Scientist: The target is the iron-sulfur cluster assembly protein CyaY from Thiomonas: MSDTLDDTRYLQIAEQAMAAIEAAADAADLDSKRDGSVLRLELDSGDQVIINLQQPTHQVWLASRAGAHHFVWSGSHWCDTRTGETLGAALHRVMQTLDAPSLDLPTL

The starting antibody Fv, numbered sequentially along each chain, is: VH: QVQLVQSGAEVKKPGASVKVSCKASGYNFTDYTINWVRQAPGQGLEWMGDIFLMFDKTQYDKKFQGRVTMTRDTSISTAYMELSRLRSDDTAVYYCARKSFFDSSELALDVWGQGTTVTVSS VL: DIQMTQSPSFLSASVGDRVTITCRASQGILRVLAWYQQKPEKAPKRLIYAASYLASGVPSRFSGSGSGTEFTLTISSLQPEDFATYYCQQDYGKYWTFGQGTKLEIK

Computed backbone of the complex, before any changes:
């Protein structure tokens, strides 16, 4: 509920999430591109899945034509502020909805 | 110059619909959401919903679900809000405002249109 | 829904005064809060985002603080152009909400 992360700790755990997603995308042979705080996954369909770091609010944002979501650190997982769904579960569901390869994200 | 310019004032009867336009200029239109916010006379601000322009994905406040439709035409950088089955308590100024997805220095509603007055009277 | 309650609803002050407006959320919203200024017959103008970040072009006499459920907007030395209505707003939850507003008038 209360935001107890400092900026350094936020970036540390947020960058770990981005690195895990990038590695999973590479393992699934998906095109990915990182530009600053933004990671873009380009699917064979032409769809994009976008993950963006939001340092001022200590959030991770996920967007695609399946929807947009905001995640906060719970102490153990990145959790959707509205549903409580973990970032890993949300990405799995989004990829499935978009008929795209599964991402192997055991720690998210 | 970043700018949102809205369509002109509307006078409607109860039961009718209104469609307000919001034309953007001076920036990359699809990198933003367009949010619609209304203000009844003498009252505060009320969020109605938004559209994520890149994905054509909408989200509506539950109060307006079923009566509001938000759309866009990216070829002319224009967003639209249509409110149906109008009632007298829908009389308000309707604003469009943008929010960045990608630029953390432009969070919240950083640029607003001038407002469109909609009057619903029998 | 997350309710935003501003205090006070009305404030009378003089040029040069230090003014503080508070905003309380009905549940924790971290730092996902913005402040807007609205003058009569004008669209709102963003002042502060993420509770404490000053928007570009906003005078440094404006500042914001807070996290969780309690937030403040401070004007360190009130100027004639600062007499307006101020709104807080959250976009943490599913539905976005504004506070009811604080009208700041000249004494």

Colleague: Every structure and effect we discuss is computed rather than measured.

Scientist: What does heavy F102->L do? That CDR-H3 phenylalanine rests against target V38, R40 and I50.

Colleague: It is predicted to be harmless but brings no gain, so F102 stays. Leucine keeps only the V38 contact, which suggests that the ring's reach to R40 and I50 contributes little.

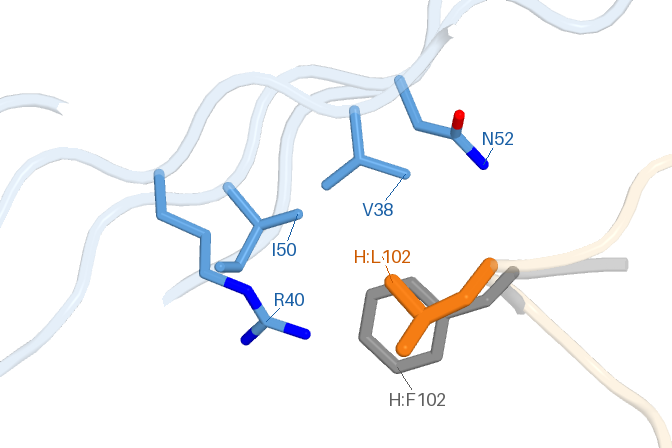
Heavy F102->L near target V38, R40, I50 and N52, with the old side chain gray, the new one orange and target residues blue. Each close-up shows one of several predicted models, with close polar atoms joined by dashes; the text counts only contacts that most of the models share.

Scientist: In CDR-H2, heavy K57 lies against target G67. How does K57->Y fare?

Colleague: The calculation favors it, and this variant becomes the baseline. Tyrosine touches the same glycine. Since glycine leaves the backbone exposed, a flat ring may cover it better than a flexible, charged lysine does.

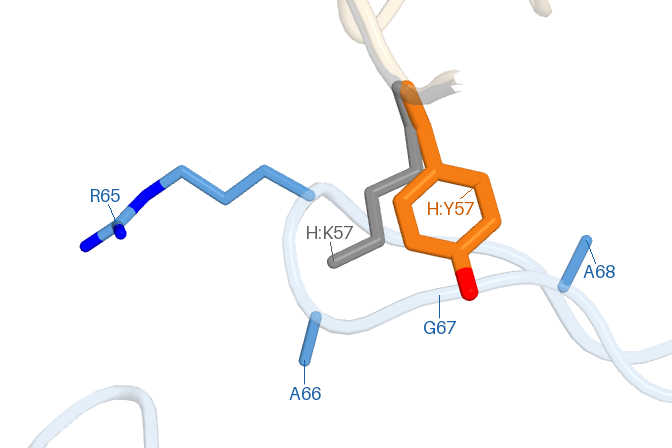
Heavy K57->Y beside target R65, A66, G67 and A68.

Scientist: What about heavy S104->V with light Y92->K? The serine touches target P56, while the tyrosine leans on target T81 and hydrogen-bonds to it through its own backbone.

Colleague: That is a large predicted loss, and neither is kept. Valine adds target Q54 and lysine retains both T81 interactions, but light L30 leaves target M1 and light Y49 leaves P56. Branching at 104 might shift the loop, or lysine might poorly replace the ring; the pair cannot tell us which.

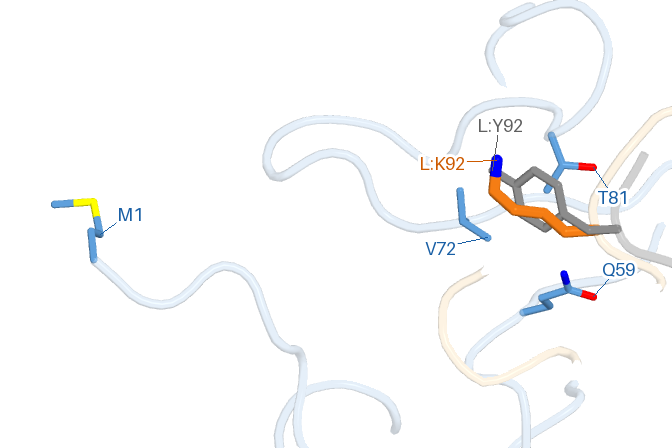
Light Y92->K with target M1, Q59, V72 and T81.

Scientist: Light V32, in CDR-L1, touches target T57. What happens with V32->L?

Colleague: It is expected to reduce affinity sharply, so valine remains. Leucine reaches target Q59 as well as T57, so lost contacts are not the explanation. Perhaps the space suits only a short side chain.

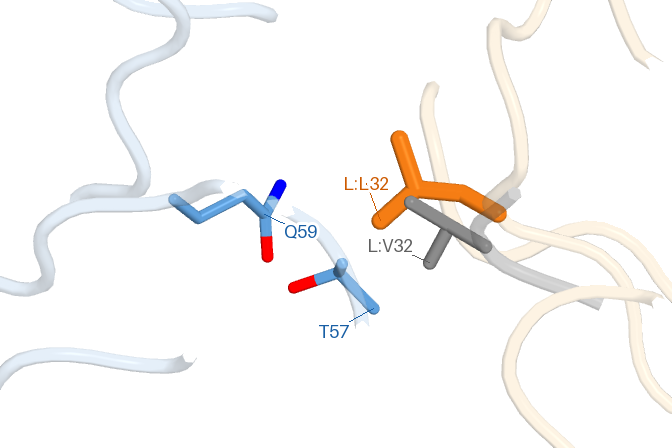
Light V32->L next to target T57 and Q59.

Scientist: And heavy A108->G, at a CDR-H3 position with no lasting target contact?

Colleague: The calculation is indifferent, and the baseline keeps alanine. Glycine makes no lasting contact either, and although light Y49 loses target P56, the methyl group appears dispensable.

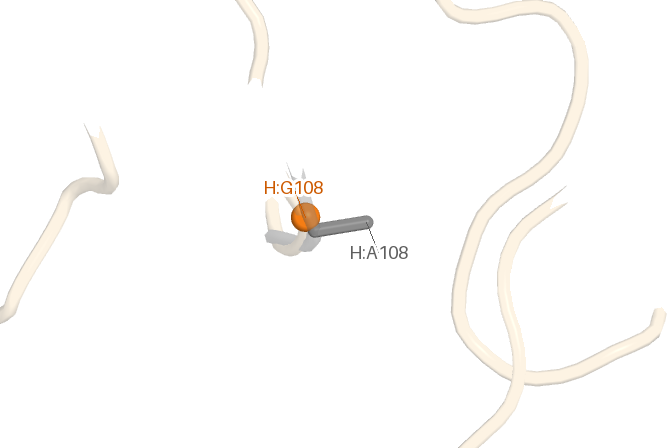
Heavy A108->G, with no target residue near enough to show.

Scientist: Suppose heavy Y57->R comes with light Y92->F. Those tyrosines sit on target G67 and T81, respectively.

Colleague: The pair is predicted to be harmful, so both tyrosines stay. Phenylalanine preserves the T81 interactions, whereas arginine trades G67 for target R65. Bringing two positive charges together is a plausible cost, though the missing hydroxyl at light 92 could also matter.

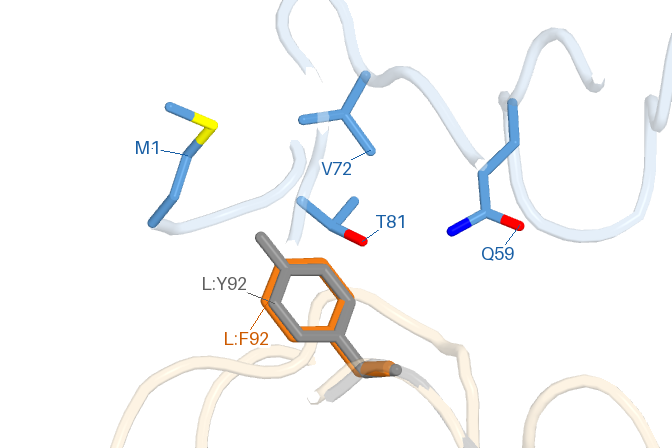
Light Y92->F among target M1, Q59, V72 and T81.

Scientist: How about heavy F55->V with heavy Y57->L? F55 covers target I50, A63, S64 and R65, and Y57 covers G67.

Colleague: This variant is disfavored by the calculation and dropped. Valine holds only A63 and S64, while leucine spreads over target R65, G67 and A68. The light D91 backbone gains a hydrogen bond to target H70, but light G93 loses its bond to target R82, and light L30 leaves M1. Two aliphatic side chains may seat this loop less well than two rings.

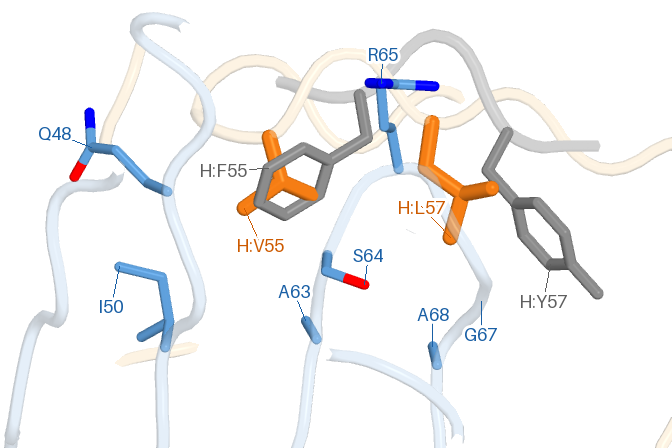
Heavy F55->V and Y57->L with target I50, A63, S64, R65, G67 and A68.

Scientist: Take heavy F101->T with light Y53->W. F101 nestles among target I50, N52, W61 and A63, its backbone hydrogen-bonding to N52 and Q54. Y53 touches target P56.

Colleague: Together they are predicted to be very harmful, and the baseline stands. Tryptophan still meets P56, but threonine retains only the N52 bond. Heavy F102 gains a backbone bond to N52, and heavy F52 loses A63. Removing the ring from that largely hydrophobic patch is the likelier cause, though it is not isolated.

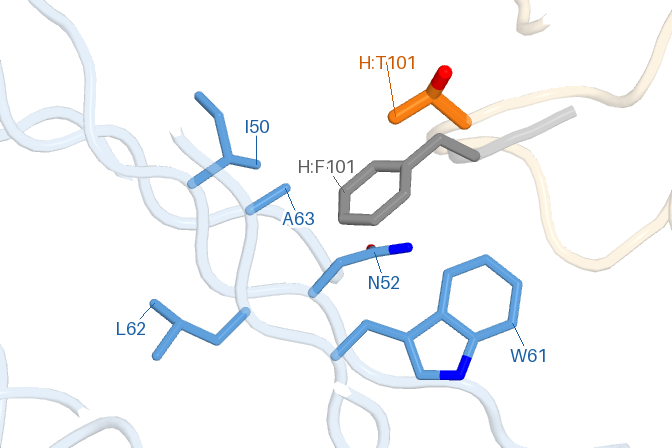
Heavy F101->T against target I50, N52, W61, L62 and A63.

Scientist: Heavy L107, in CDR-H3, contacts target P56 and W61. What comes of L107->Y?

Colleague: Predicted affinity hardly moves, so leucine is retained. Tyrosine keeps W61 and exchanges P56 for target T57, apparently an even trade.

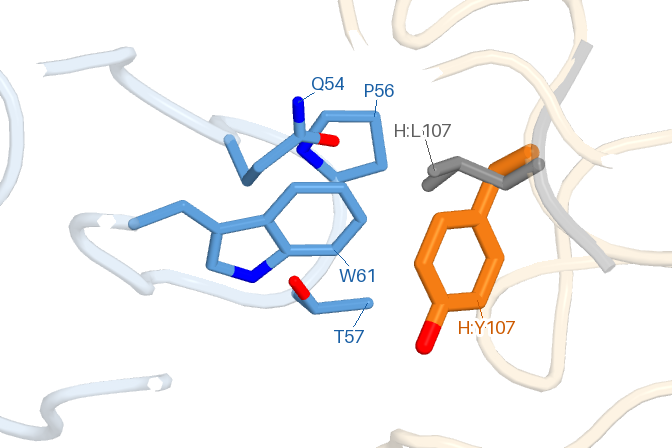
Heavy L107->Y near target Q54, P56, T57 and W61.

Scientist: What of heavy S104->Y, beside target P56, together with light Y92->P, where the tyrosine touches and bonds to target T81?

Colleague: The calculation strongly disfavors them, and both are discarded. The new tyrosine spans target Q54, Q55 and P56, but proline only grazes target H70 and T81. The backbone bonds from light 92 to T81 and light G93 to target R82 disappear. Proline's constrained backbone may distort CDR-L3, and bulk at 104 may add to the cost.

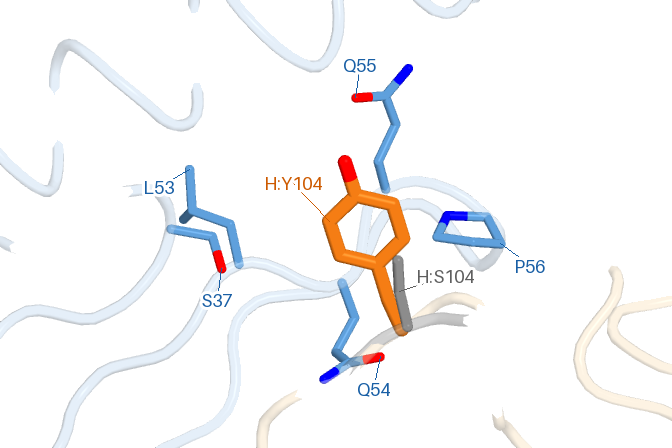
Heavy S104->Y with target S37, L53, Q54, Q55 and P56.

Scientist: Consider heavy L107->I with light L30->Y. The heavy leucine touches target P56 and W61, the light one target M1 and V72.

Colleague: That combination is expected to enhance affinity, and both enter the baseline. Isoleucine keeps only W61, while tyrosine adds target D3. Elsewhere, heavy Y57 reaches target A66, heavy F101 reaches L62, and light R31 hydrogen-bonds to the target's Q55 backbone. The ring may cover the target's N-terminus better, or isoleucine may help CDR-H3 settle, so the credit belongs to the pair.

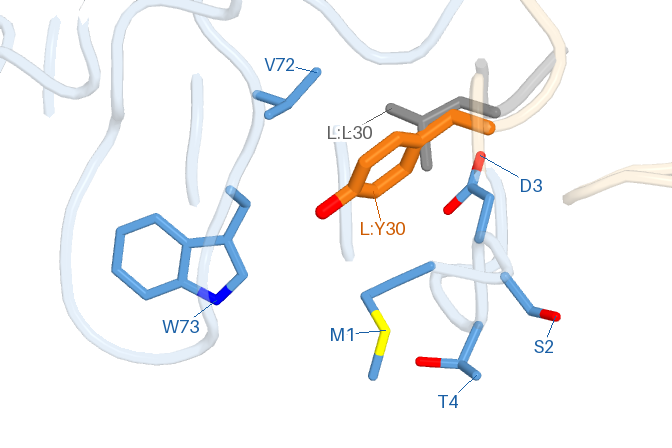
Light L30->Y alongside target M1, S2, D3, T4, V72 and W73.

Scientist: What does light Y92->N do alone, at that contact with target T81?

Colleague: It gives a predicted loss, so tyrosine stays. Asparagine keeps the T81 interactions and adds a hydrogen bond to target Q59. However, heavy F101 loses target L62, heavy I107 loses W61, and light Y30 loses D3. I infer that the tyrosine helps position the wider interface.

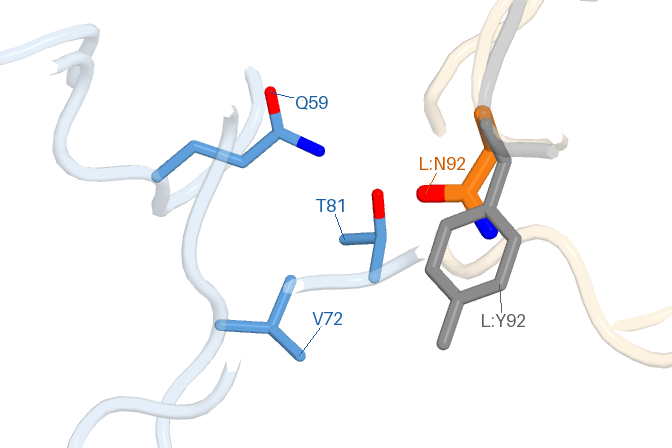
Light Y92->N beside target Q59, V72 and T81.

Scientist: Its neighbor, light G93, makes a backbone hydrogen bond to target R82. How does G93->E turn out?

Colleague: It is expected to reduce affinity and is not adopted. Glutamate lies against R82 and forms a salt bridge, and light D1 forms another. Heavy S104 and light Y92 also gain contacts. Yet R82 loses its hydrogen bonds from light 93's backbone and heavy Q59, while heavy K99 and F101 lose target W61 and L62, respectively. The new charge pairs seem not to repay the rearrangement.

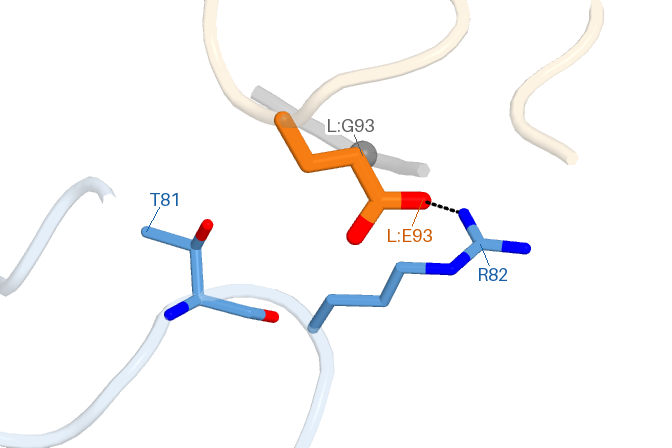
Light G93->E with target T81 and R82.

Scientist: Light Y30 now covers target M1, D3 and V72. And Y30->W?

Colleague: That is predicted to be neutral, leaving tyrosine in place. Tryptophan adds target S2, but a single ring may already cover the useful surface.

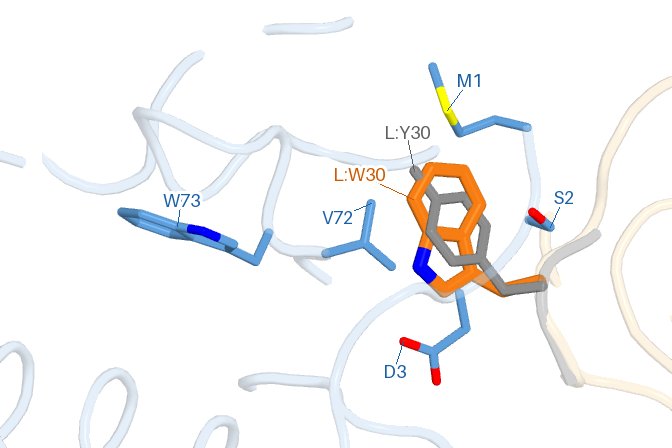
Light Y30->W near target M1, S2, D3, V72 and W73.

Scientist: What if heavy F55->H accompanies heavy S104->I? F55 rests on target I50 and A63 through R65, and S104 on P56.

Colleague: The predicted loss is large, and neither carries forward. No reliable arrangement of the complex emerges, so contacts cannot explain it. A more polar ring at 55 or extra bulk at 104 could be responsible.

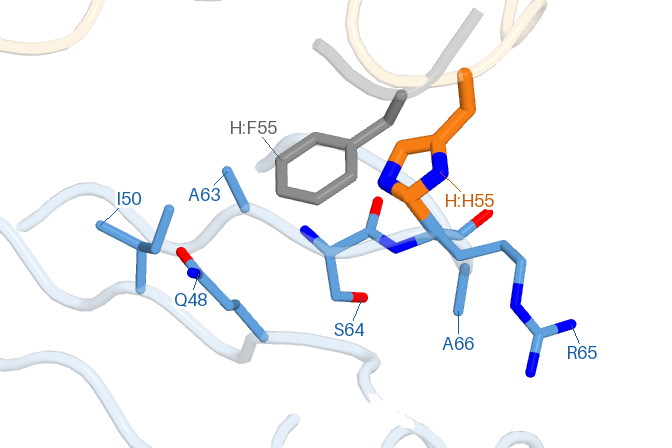
Heavy F55->H with target Q48, I50, A63, S64, R65 and A66.

Scientist: Heavy K99 and I107 both touch target W61. What follows from K99->D with the reversal I107->L?

Colleague: The pair is predicted to be harmless, without improving the baseline, so it is set aside. Aspartate has no stable target contact, and leucine touches both W61 and target P56. Either both replacements matter little or their effects cancel.

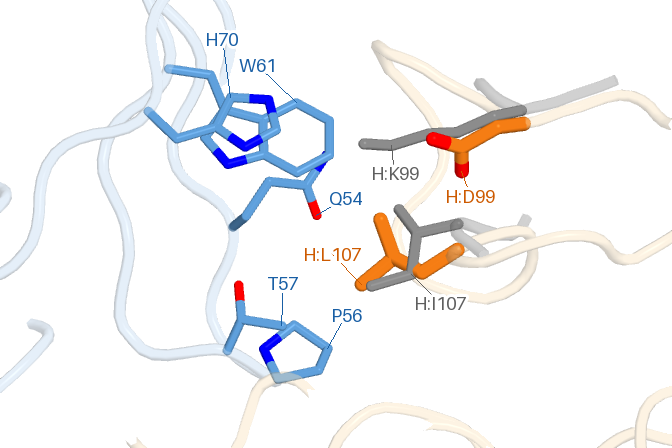
Heavy I107->L and K99->D among target Q54, P56, T57, W61 and H70.

Scientist: And heavy K99->E alone, replacing that lysine against target W61?

Colleague: It is predicted to be helpful and joins the baseline. Glutamate only brushes W61, while light R31 and A50 gain contact with target T57. Its own contacts do not explain the gain. The charge change may let the loops settle differently; aspartate could have missed that benefit through its shorter reach or its accompanying replacement.

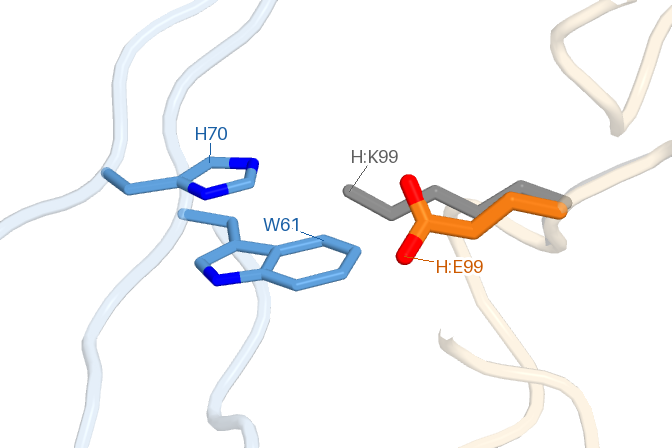
Heavy K99->E beside target W61 and H70.

Scientist: Which design comes out best overall?

Colleague: The one carrying heavy K57->Y, K99->E and L107->I with light L30->Y. The calculation strongly favors it over the start, and its interface is confidently predicted: VH: QVQLVQSGAEVKKPGASVKVSCKASGYNFTDYTINWVRQAPGQGLEWMGDIFLMFDYTQYDKKFQGRVTMTRDTSISTAYMELSRLRSDDTAVYYCARESFFDSSEIALDVWGQGTTVTVSS VL: DIQMTQSPSFLSASVGDRVTITCRASQGIYRVLAWYQQKPEKAPKRLIYAASYLASGVPSRFSGSGSGTEFTLTISSLQPEDFATYYCQQDYGKYWTFGQGTKLEIK

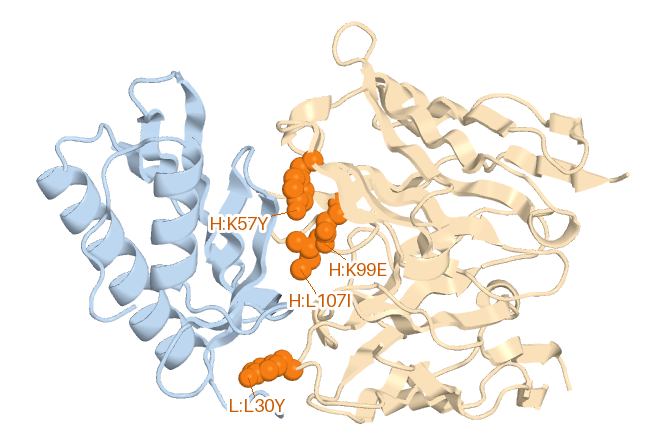
The final complex, with the target pale blue, the binder pale orange and side chains that differ from the start as orange spheres.

Scientist: So what does this target want from a binder?

Colleague: The predictions favor aromatic cover over the target's strands and adjoining loop: heavy F101 on I50, N52 and W61 through A63, heavy F52 and F55 around A63, and heavy Y57 over A66 and G67. Heavy 102 tolerates leucine, heavy 107 accepts several hydrophobic side chains against target W61, and heavy 99 does better with glutamate than lysine.

On the light chain, they favor an aromatic residue at 30 by the target's N-terminus, a compact valine at 32 against target T57, and tyrosine and glycine at 92 and 93, whose backbones bond to target T81 and R82. Light R31, never varied, forms modelled salt bridges with target D3 and D7.

They argue against leucine at light 32, asparagine at light 92 and glutamate at light 93, even though each adds a contact. They also suggest keeping the heavy F55 and F101 rings and the small heavy S104. Every variant enlarging that serine shows a large predicted loss, although the evidence at these three heavy positions comes only from paired replacements.